Biochemist: The target is carbonyl reductase [NADPH] 1.

Target sequence: MKTNFFGTRAVCMELLPLIKPQGRVVNVSSQIMRDALKKCSPELQKKFRSETITEEELVGLMNKFVEDLKKGVHDKEGWPDSAYGVTKIGVTVLSRIHARKLSEQRRGDKILLNACCPGWVRTDMGGPKATKSPEEGAETPVYLALLPPDAEGPHGQFVQEKRVEPW

Starting minibinder: MLAPYLASLEDAREALRRLRRGEDELSLEELREIVREGRAVILPSGASMVADRPDVSEEEKEEFREISAEFIELISSEQ

Predicted complex (target, then binder):
């Protein structure tokens, strides 16, 4: 949790202001975050799906998850069992927040920022669902990274199989 | 993993070599300097990619695809 979400955020805070026009930012998330989100309490689901959630509110939720895990009360507080899933919810929501800030603060610079899922990629440690080669797993991230300079989107979206997916 | 996709293809290859050796800790200041020199944005374990440089040849795009596949393999094995 701490390395994946908080590390990602720390890097973004320093680097996003430096991105040149027509830059592309691709955050690797996972379709597992959709299942994890459905298992959150209704209150948490509403907060994560909010179009107006602030970065400070998201950070507060991630810190609360870490504290609830330490106290052994994450189930009672409405969290799913998957820490990996909660991490990827955080990355996905952060991506939406950062895309919104870019649209507000860098209007006209044509910077596109998205989150994606590479699918189930075969590795030395792959499970029974892993059917994609690494080359196939890179197809969606590369598609987003190579969007033409004048492209208007996707932006602030979760993308899988080169398609915007709701969450 | 802090530095998988950098300002150039050579920077990206070196970042992969470092990660495979277990040397994946870059300071935030090092990351800031890398981004200032190029258009790459690197995020830990949730890799960010910055692409579509004005003069990237089709050969360079193919190398970028290859590097990206290696990066995806690496981060997928840590899931």
């Amino acid at each position: 949790m701490k390395t994946n979400f908080f590390g990602t955020r720390a890097v973004c805070m320093e680097l996003l202001p430096l991105i040149k026009p027509q830059g592309r930012v691709v955050n690797v998330s996972s379709q597992i975050m959709r299942d994890a989100l459905k298992k959150c309490s209704p209150e948490l689901q509403k907060k994560f799906r909010s179009e107006t959630i602030t970065e400070e509110e998201l950070v507060g939720l991630m810190n609360k998850f870490v504290e609830d895990l330490k106290k052994g009360v994450h189930d009672k507080e409405g969290w799913p069992d998957s820490a990996y899933g909660v991490t990827k919810i955080g990355v996905t929501v952060l991506s939406r927040i950062h895309a919104r800030k870019l649209s507000e603060q860098r209007r006209g610079d044509k910077i596109l920022l998205n989150a994606c899922c590479p699918g189930w990629v075969r590795t030395d440690m792959g499970g029974p669902k892993a059917t994609k080669s690494p080359e196939e797993g890179a197809e969606t991230p590369v598609y987003l990274a190579l969007l033409p300079p004048d492209a208007e989107g996707p932006h602030g979206q979760f993308v899988q199989e080169k398609r915007v997916e709701p969450w | 993993m802090l530095a998988p996709y950098l300002a150039s293809l050579e920077d990206a290859r070196e970042a992969l070599r470092r990660l495979r050796r277990g040397e994946d800790e870059l300071s935030l200041e090092e990351l800031r300097e890398i981004v200032r020199e190029g258009r790459a944005v690197i995020l830990p374990s949730g890799a960010s990619m910055v692409a579509d440089r004005p003069d990237v040849s089709e050969e360079e795009k193919e190398e970028f695809r290859e590097i990206s596949a290696e990066f995806i393999e690496l981060i997928s094995s840590e899931q």

All the structures and binding outcomes here are computed, not measured.

Would L31K/L43P/G46A/S48V be preferred over the starting binder for engaging the target?

Structural biologist: No, neither is predicted to bind better, so the parent sequence stays. The binder repositions, and V48 keeps the backbone hydrogen bond to target V26 but loses serine's other bonds to V26 and N27. A46 gives up the backbone pairing with target V28, P43 only grazes target V11, and K31 still meets target L15. These losses don't explain the tie.

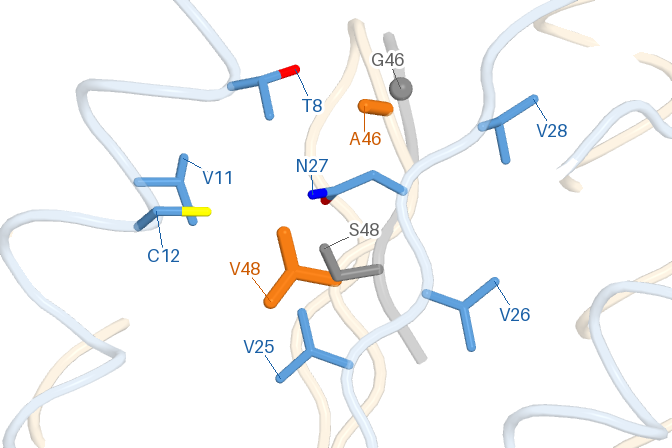
S48V and G46A near target T8, V26, N27 and V28, with old side chains gray, new ones orange and target residues blue. Throughout, dashed lines are the polar contacts of just the one model drawn; the discussion ignores those that don't recur across predictions.

Biochemist: Does A47Y/V50I leave the binder's affinity intact?

Structural biologist: Predicted affinity actually increases, and this mutant becomes the parent sequence. Both substitutions enlarge side chains on the binder's second strand. Yet the backbone bonds from position 47 to target V28 and from 50 to target R24 give way to glancing contacts, leaving the gain unexplained.

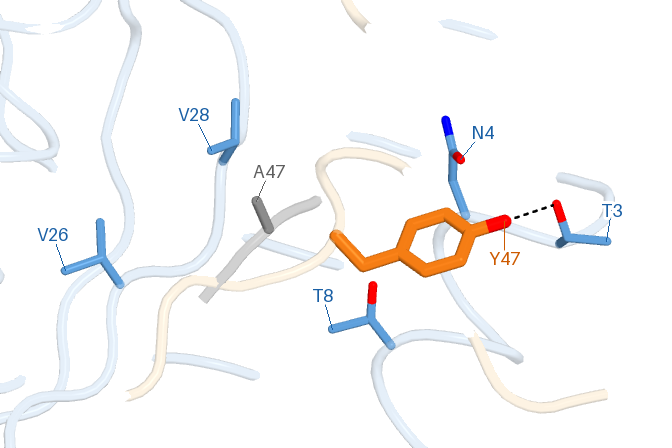
A47Y beside target T8, V26 and V28.

Biochemist: Does binding survive Y5D/I50T intact?

Structural biologist: No, it weakens in the prediction, so we keep the parent sequence. Position 5 has no stable contact either way. The binder settles differently, with T50 brushing target Q22 and G23 instead of R24, and hydrogen bonds to target K20 and Y84 disappear. Position 50 may need a nonpolar side chain, though this pair cannot establish that.

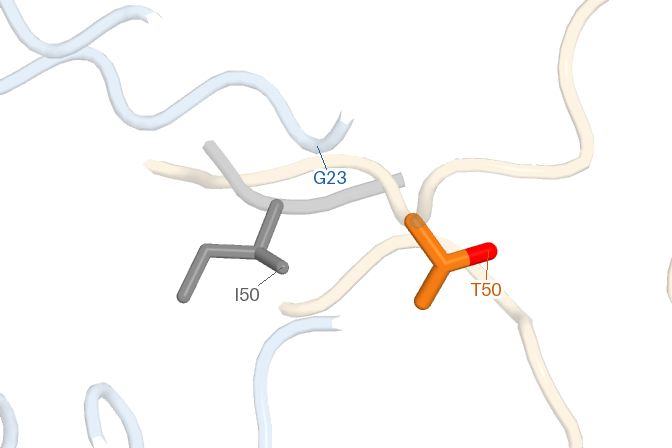
I50T near target G23, with the old binder superimposed on the new pose.

Biochemist: Would L28F/L43S/A51V/D52N be preferred over the parent sequence?

Structural biologist: Yes, it is predicted to bind far better and is carried forward. On the binder's second helix, F28 covers target A10, V11 and E14, where leucine reached only E14. S43 sits closer against target V11. Positions 51 and 52, previously just skimming the surface, now hydrogen-bond to the backbone of target R24 and K20, respectively. Broader packing and better strand pairing plausibly both help, but the credit is shared.

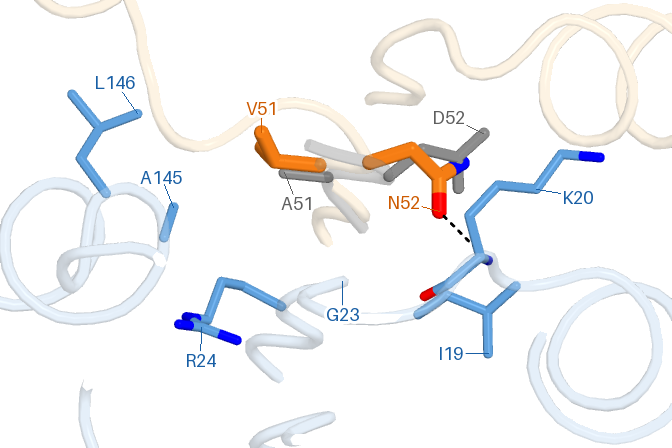
D52N and A51V near target K20, R24 and A145.

Biochemist: Does K61R leave affinity intact?

Structural biologist: It raises the computed affinity, so R61 joins the parent sequence. Both side chains lie against target L146 from the binder's third helix, while binder V41 and V56 gain contacts with target L15 and L146. Arginine keeps the charge, and its broader tip may help seat the nearby loop.

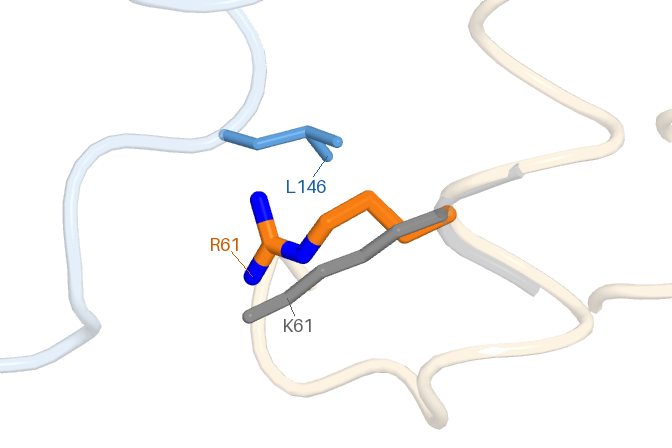
K61R beside target L146.

Biochemist: Does binding survive Y5S/R17E/Y47G/S48T?

Structural biologist: Yes, and it is predicted to improve, giving a new parent sequence. T48 retains serine's hydrogen bond to target N27 and adds contact with V11, probably through its extra methyl. G47 loses tyrosine's contact with target N4 but keeps the backbone bond to V28, which tyrosine had regained. S5 and E17 have no lasting target contact. No substitution is tested separately.

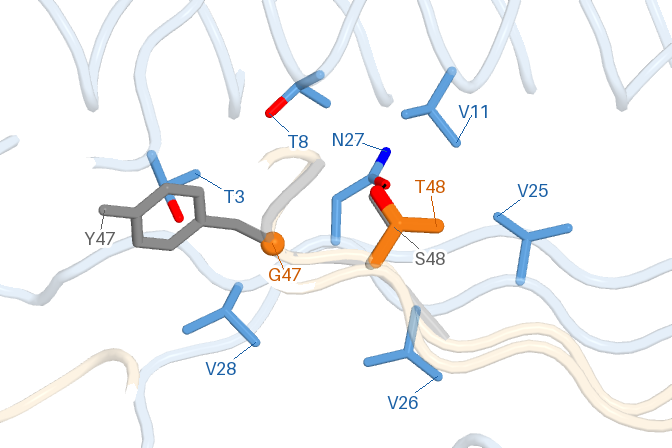
Y47G and S48T near target V11, N27 and V28.

Biochemist: Would D55E be favored over the parent sequence?

Structural biologist: No, the predictions are about level, and D55 stays. Either acid rests against target P149 from a binder loop, so the extra length apparently adds little.

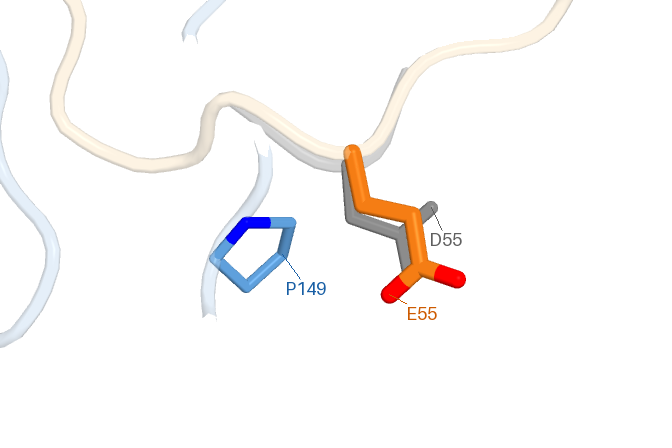
D55E beside target P149.

Biochemist: Does G46S leave affinity intact?

Structural biologist: Yes, predicted affinity holds, and we keep glycine. Serine preserves this loop's backbone bond to target T8 and reaches V11, but binder S43 and T48 lose touch with V11. That looks like an even trade.

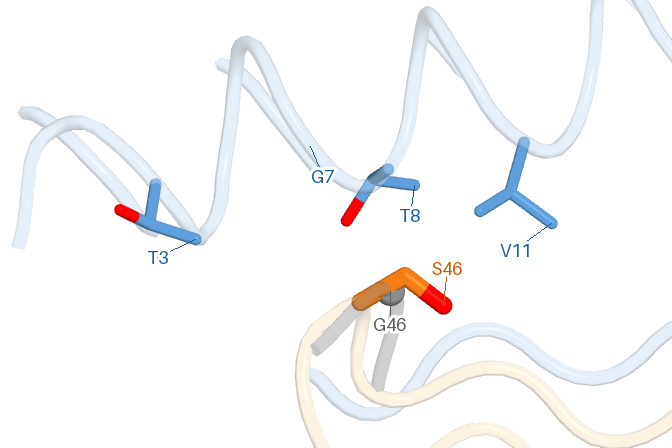
G46S near target T8 and V11.

Biochemist: Does binding survive T48I/P54Q intact?

Structural biologist: Yes, in the model, but without a gain, so neither is kept. I48 exchanges the hydrogen bond to target N27 for contact with T8. Q54 gives up proline's contacts with target Q22, R24 and L146 but bonds to the backbone of A145. The exchanges may cancel.

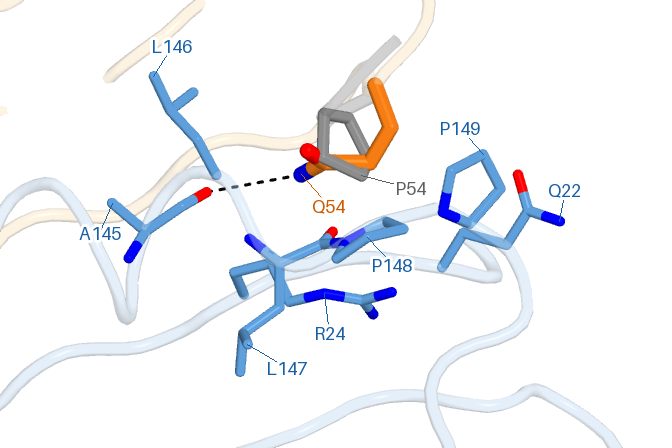
P54Q among target Q22, R24, A145 and P149.

Biochemist: Would E78Q be preferred over the parent sequence?

Structural biologist: No, neither is expected to bind better, and E78 remains. Near the end of the binder's third helix, glutamate touches target M1 and hydrogen-bonds to the K2 backbone. Glutamine does neither, suggesting those contacts contribute little.

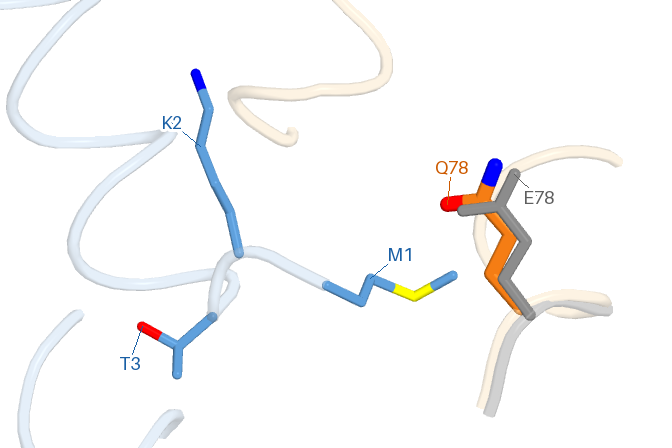
E78Q near target M1 and K2.

Biochemist: Does L16V leave affinity intact?

Structural biologist: Modelled affinity goes up, and V16 enters the parent sequence. Neither residue engages the target from the binder's first helix. Elsewhere, binder V35 and V51 gain contacts with target I19 and A145, while contacts with target M1, T3 and V28 are lost. The smaller side chain may act indirectly by adjusting the binder's own packing.

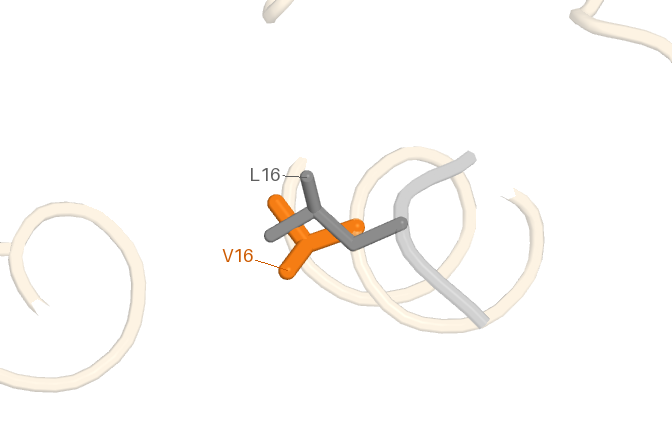
L16V, with no target residue close enough to draw.

Biochemist: Does binding survive M49Q?

Structural biologist: Yes, it is predicted to be intact, and we stay with methionine. Glutamine loses the contact with target P141 but preserves the backbone bond to V26, which may matter more at this strand position.

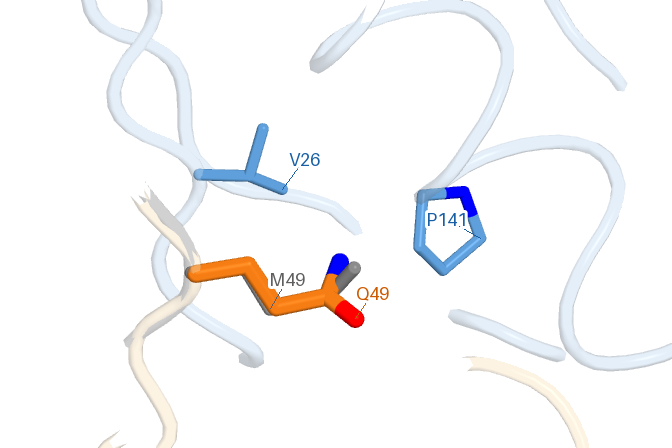
M49Q near target V26 and P141.

Biochemist: Would V35A/R36M/R65Y/S68T be preferred over the parent sequence?

Structural biologist: No, they come out about equal computationally, so the parent sequence stands. A35 loses target L15 and I19, while M36 preserves arginine's contacts with target L18 and K20. Y65 extends beyond target V142 to A138, E139 and a backbone bond with E135, and T68 fits closer against A138 and V142. Gains on the binder's third helix may offset losses on its second.

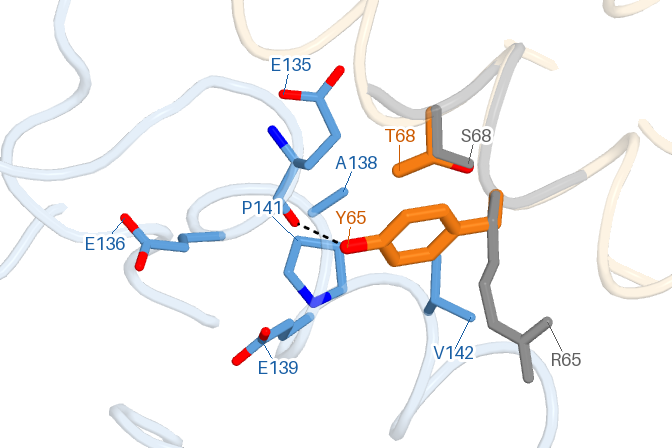
R65Y and S68T near target E135, A138, E139 and V142.

Biochemist: Does R32A/S45A leave affinity intact?

Structural biologist: Yes, predicted affinity is about the same, and neither is adopted. A32 removes the salt bridge to target E14 and loosens contact with L18, while loop position 45 only skims the target either way. The salt bridge seems dispensable, perhaps because water competes for those charges.

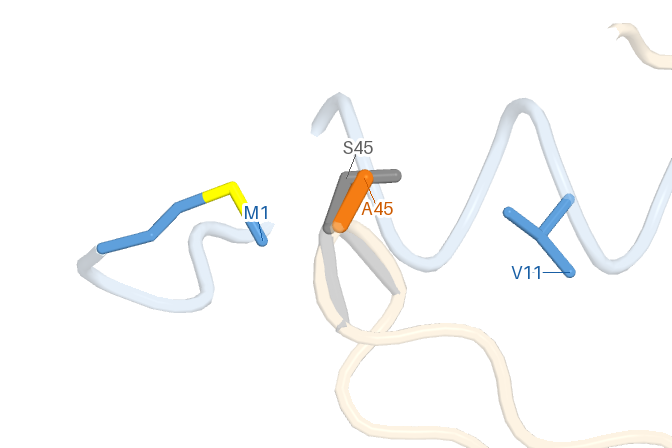
S45A near target M1 and V11.

Biochemist: Does binding survive S43V/G46N/A69M/I72Q intact?

Structural biologist: No, it is predicted to weaken greatly, and the mutant is dropped. Binder I72 touches target P118, V121, G137, A138 and P141, whereas glutamine retains only G137 and A138. V43 and M69 keep their neighbors, and N46 still bonds to target T8, but binder G47 loses its pairing with target V28. A polar amide in that hydrophobic patch is a likely cause, though it isn't isolated.

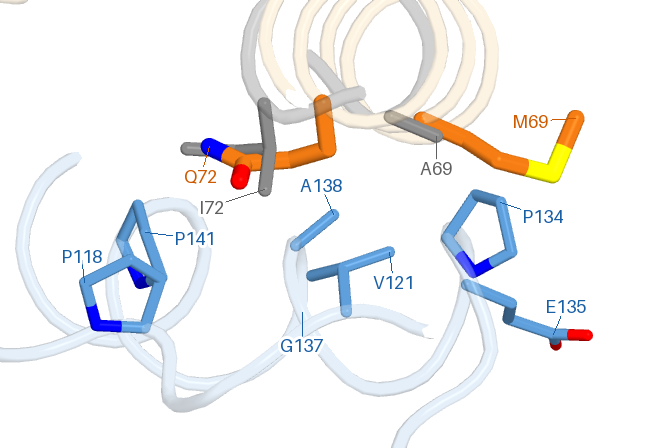
I72Q and A69M near target P118, V121, P134, A138 and P141.

Biochemist: Would P54H be favored over the parent sequence?

Structural biologist: No, the prediction is a tie, and proline stays. Histidine keeps target Q22 and P149, loses R24 and L146, and bonds to the L147 backbone. As with glutamine, a hydrogen bond may compensate for lost packing.

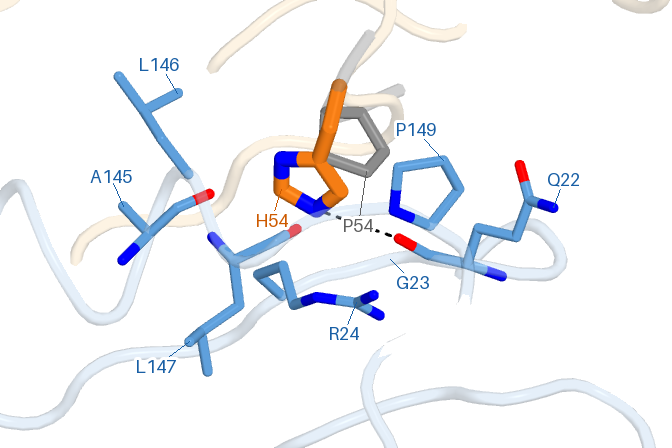
P54H near target Q22, R24, L147 and P149.

Biochemist: Does F28L/L31A/V35I/N52S leave affinity intact?

Structural biologist: No, computed affinity drops sharply, so the parent sequence is retained. L28 no longer reaches target A10, A31 offers L15 a smaller side chain, and I35 loses I19. S52 lacks asparagine's bond to the target K20 backbone. Positions 28 and 52 also changed in the earlier large gain, which implicates them without separating their effects.

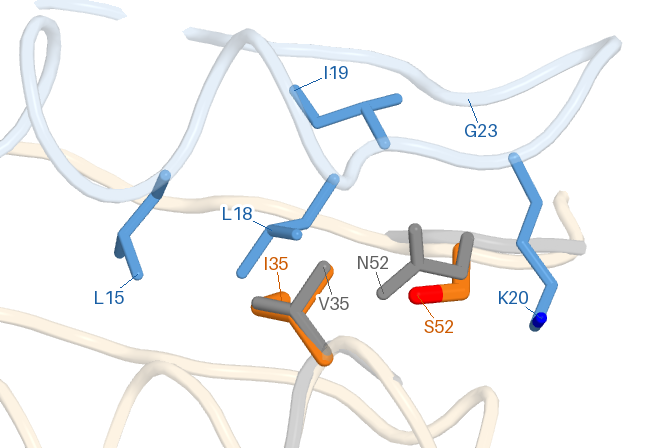
V35I and N52S near target L15, L18, I19 and K20.

Biochemist: Does binding survive S77V?

Structural biologist: Yes, it is predicted to be unchanged, and serine stays. Both residues touch target T123 from the third helix, so polarity seems unimportant there.

Biochemist: And the structure?

Structural biologist: Position 77 sits near the binder's C-terminus.

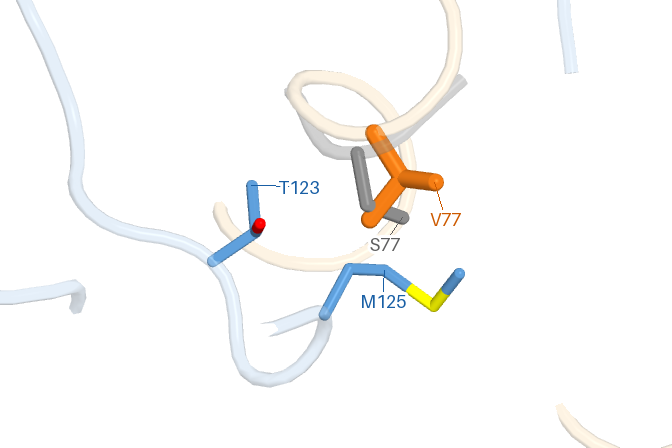
S77V near target T123 and M125.

Biochemist: Which design is best overall?

Structural biologist: The one produced by L16V, which is predicted to bind far better than the start, with a confidently modelled interface.

Final sequence: MLAPSLASLEDAREAVERLRRGEDELSFEELREIVREGRAVISPSGGTMIVNRPDVSEEEREEFREISAEFIELISSEQ

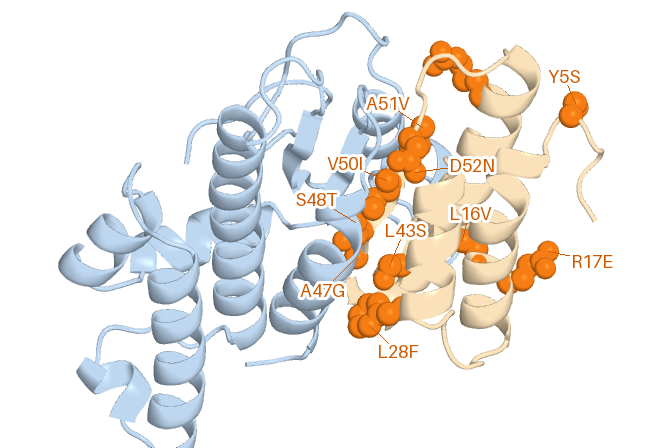
The final complex, with the target pale blue, the binder pale orange and side chains that differ from the start as orange spheres.

Biochemist: What does this target want from a binder?

Structural biologist: The predictions favor a strand that pairs with target R24, V26 and V28 through binder positions 51, 49 and 47, flanked by helices presenting nonpolar side chains. Along that strand and the following loop, they favor T48 against target V11 and N27, hydrophobic I50 against L15, I19 and V25, V51 against A145 and L146, and N52 bonding to the K20 backbone.

On one side, aromatic F28 and aliphatic L31 and V35 cover the target helix from A10 to L18. On the other, I72 fills the patch around target P118, V121 and P141, while F64, never varied, covers V142, A145 and L146. R61 and V16 are each favored on their own, whereas positions 54, 55, 77 and 78 and the R32 salt bridge look forgiving.

The predictions argue against polar residues at 50 and 72, and against shrinking 28 and 31 while losing the bond from 52, although each warning comes from combined substitutions.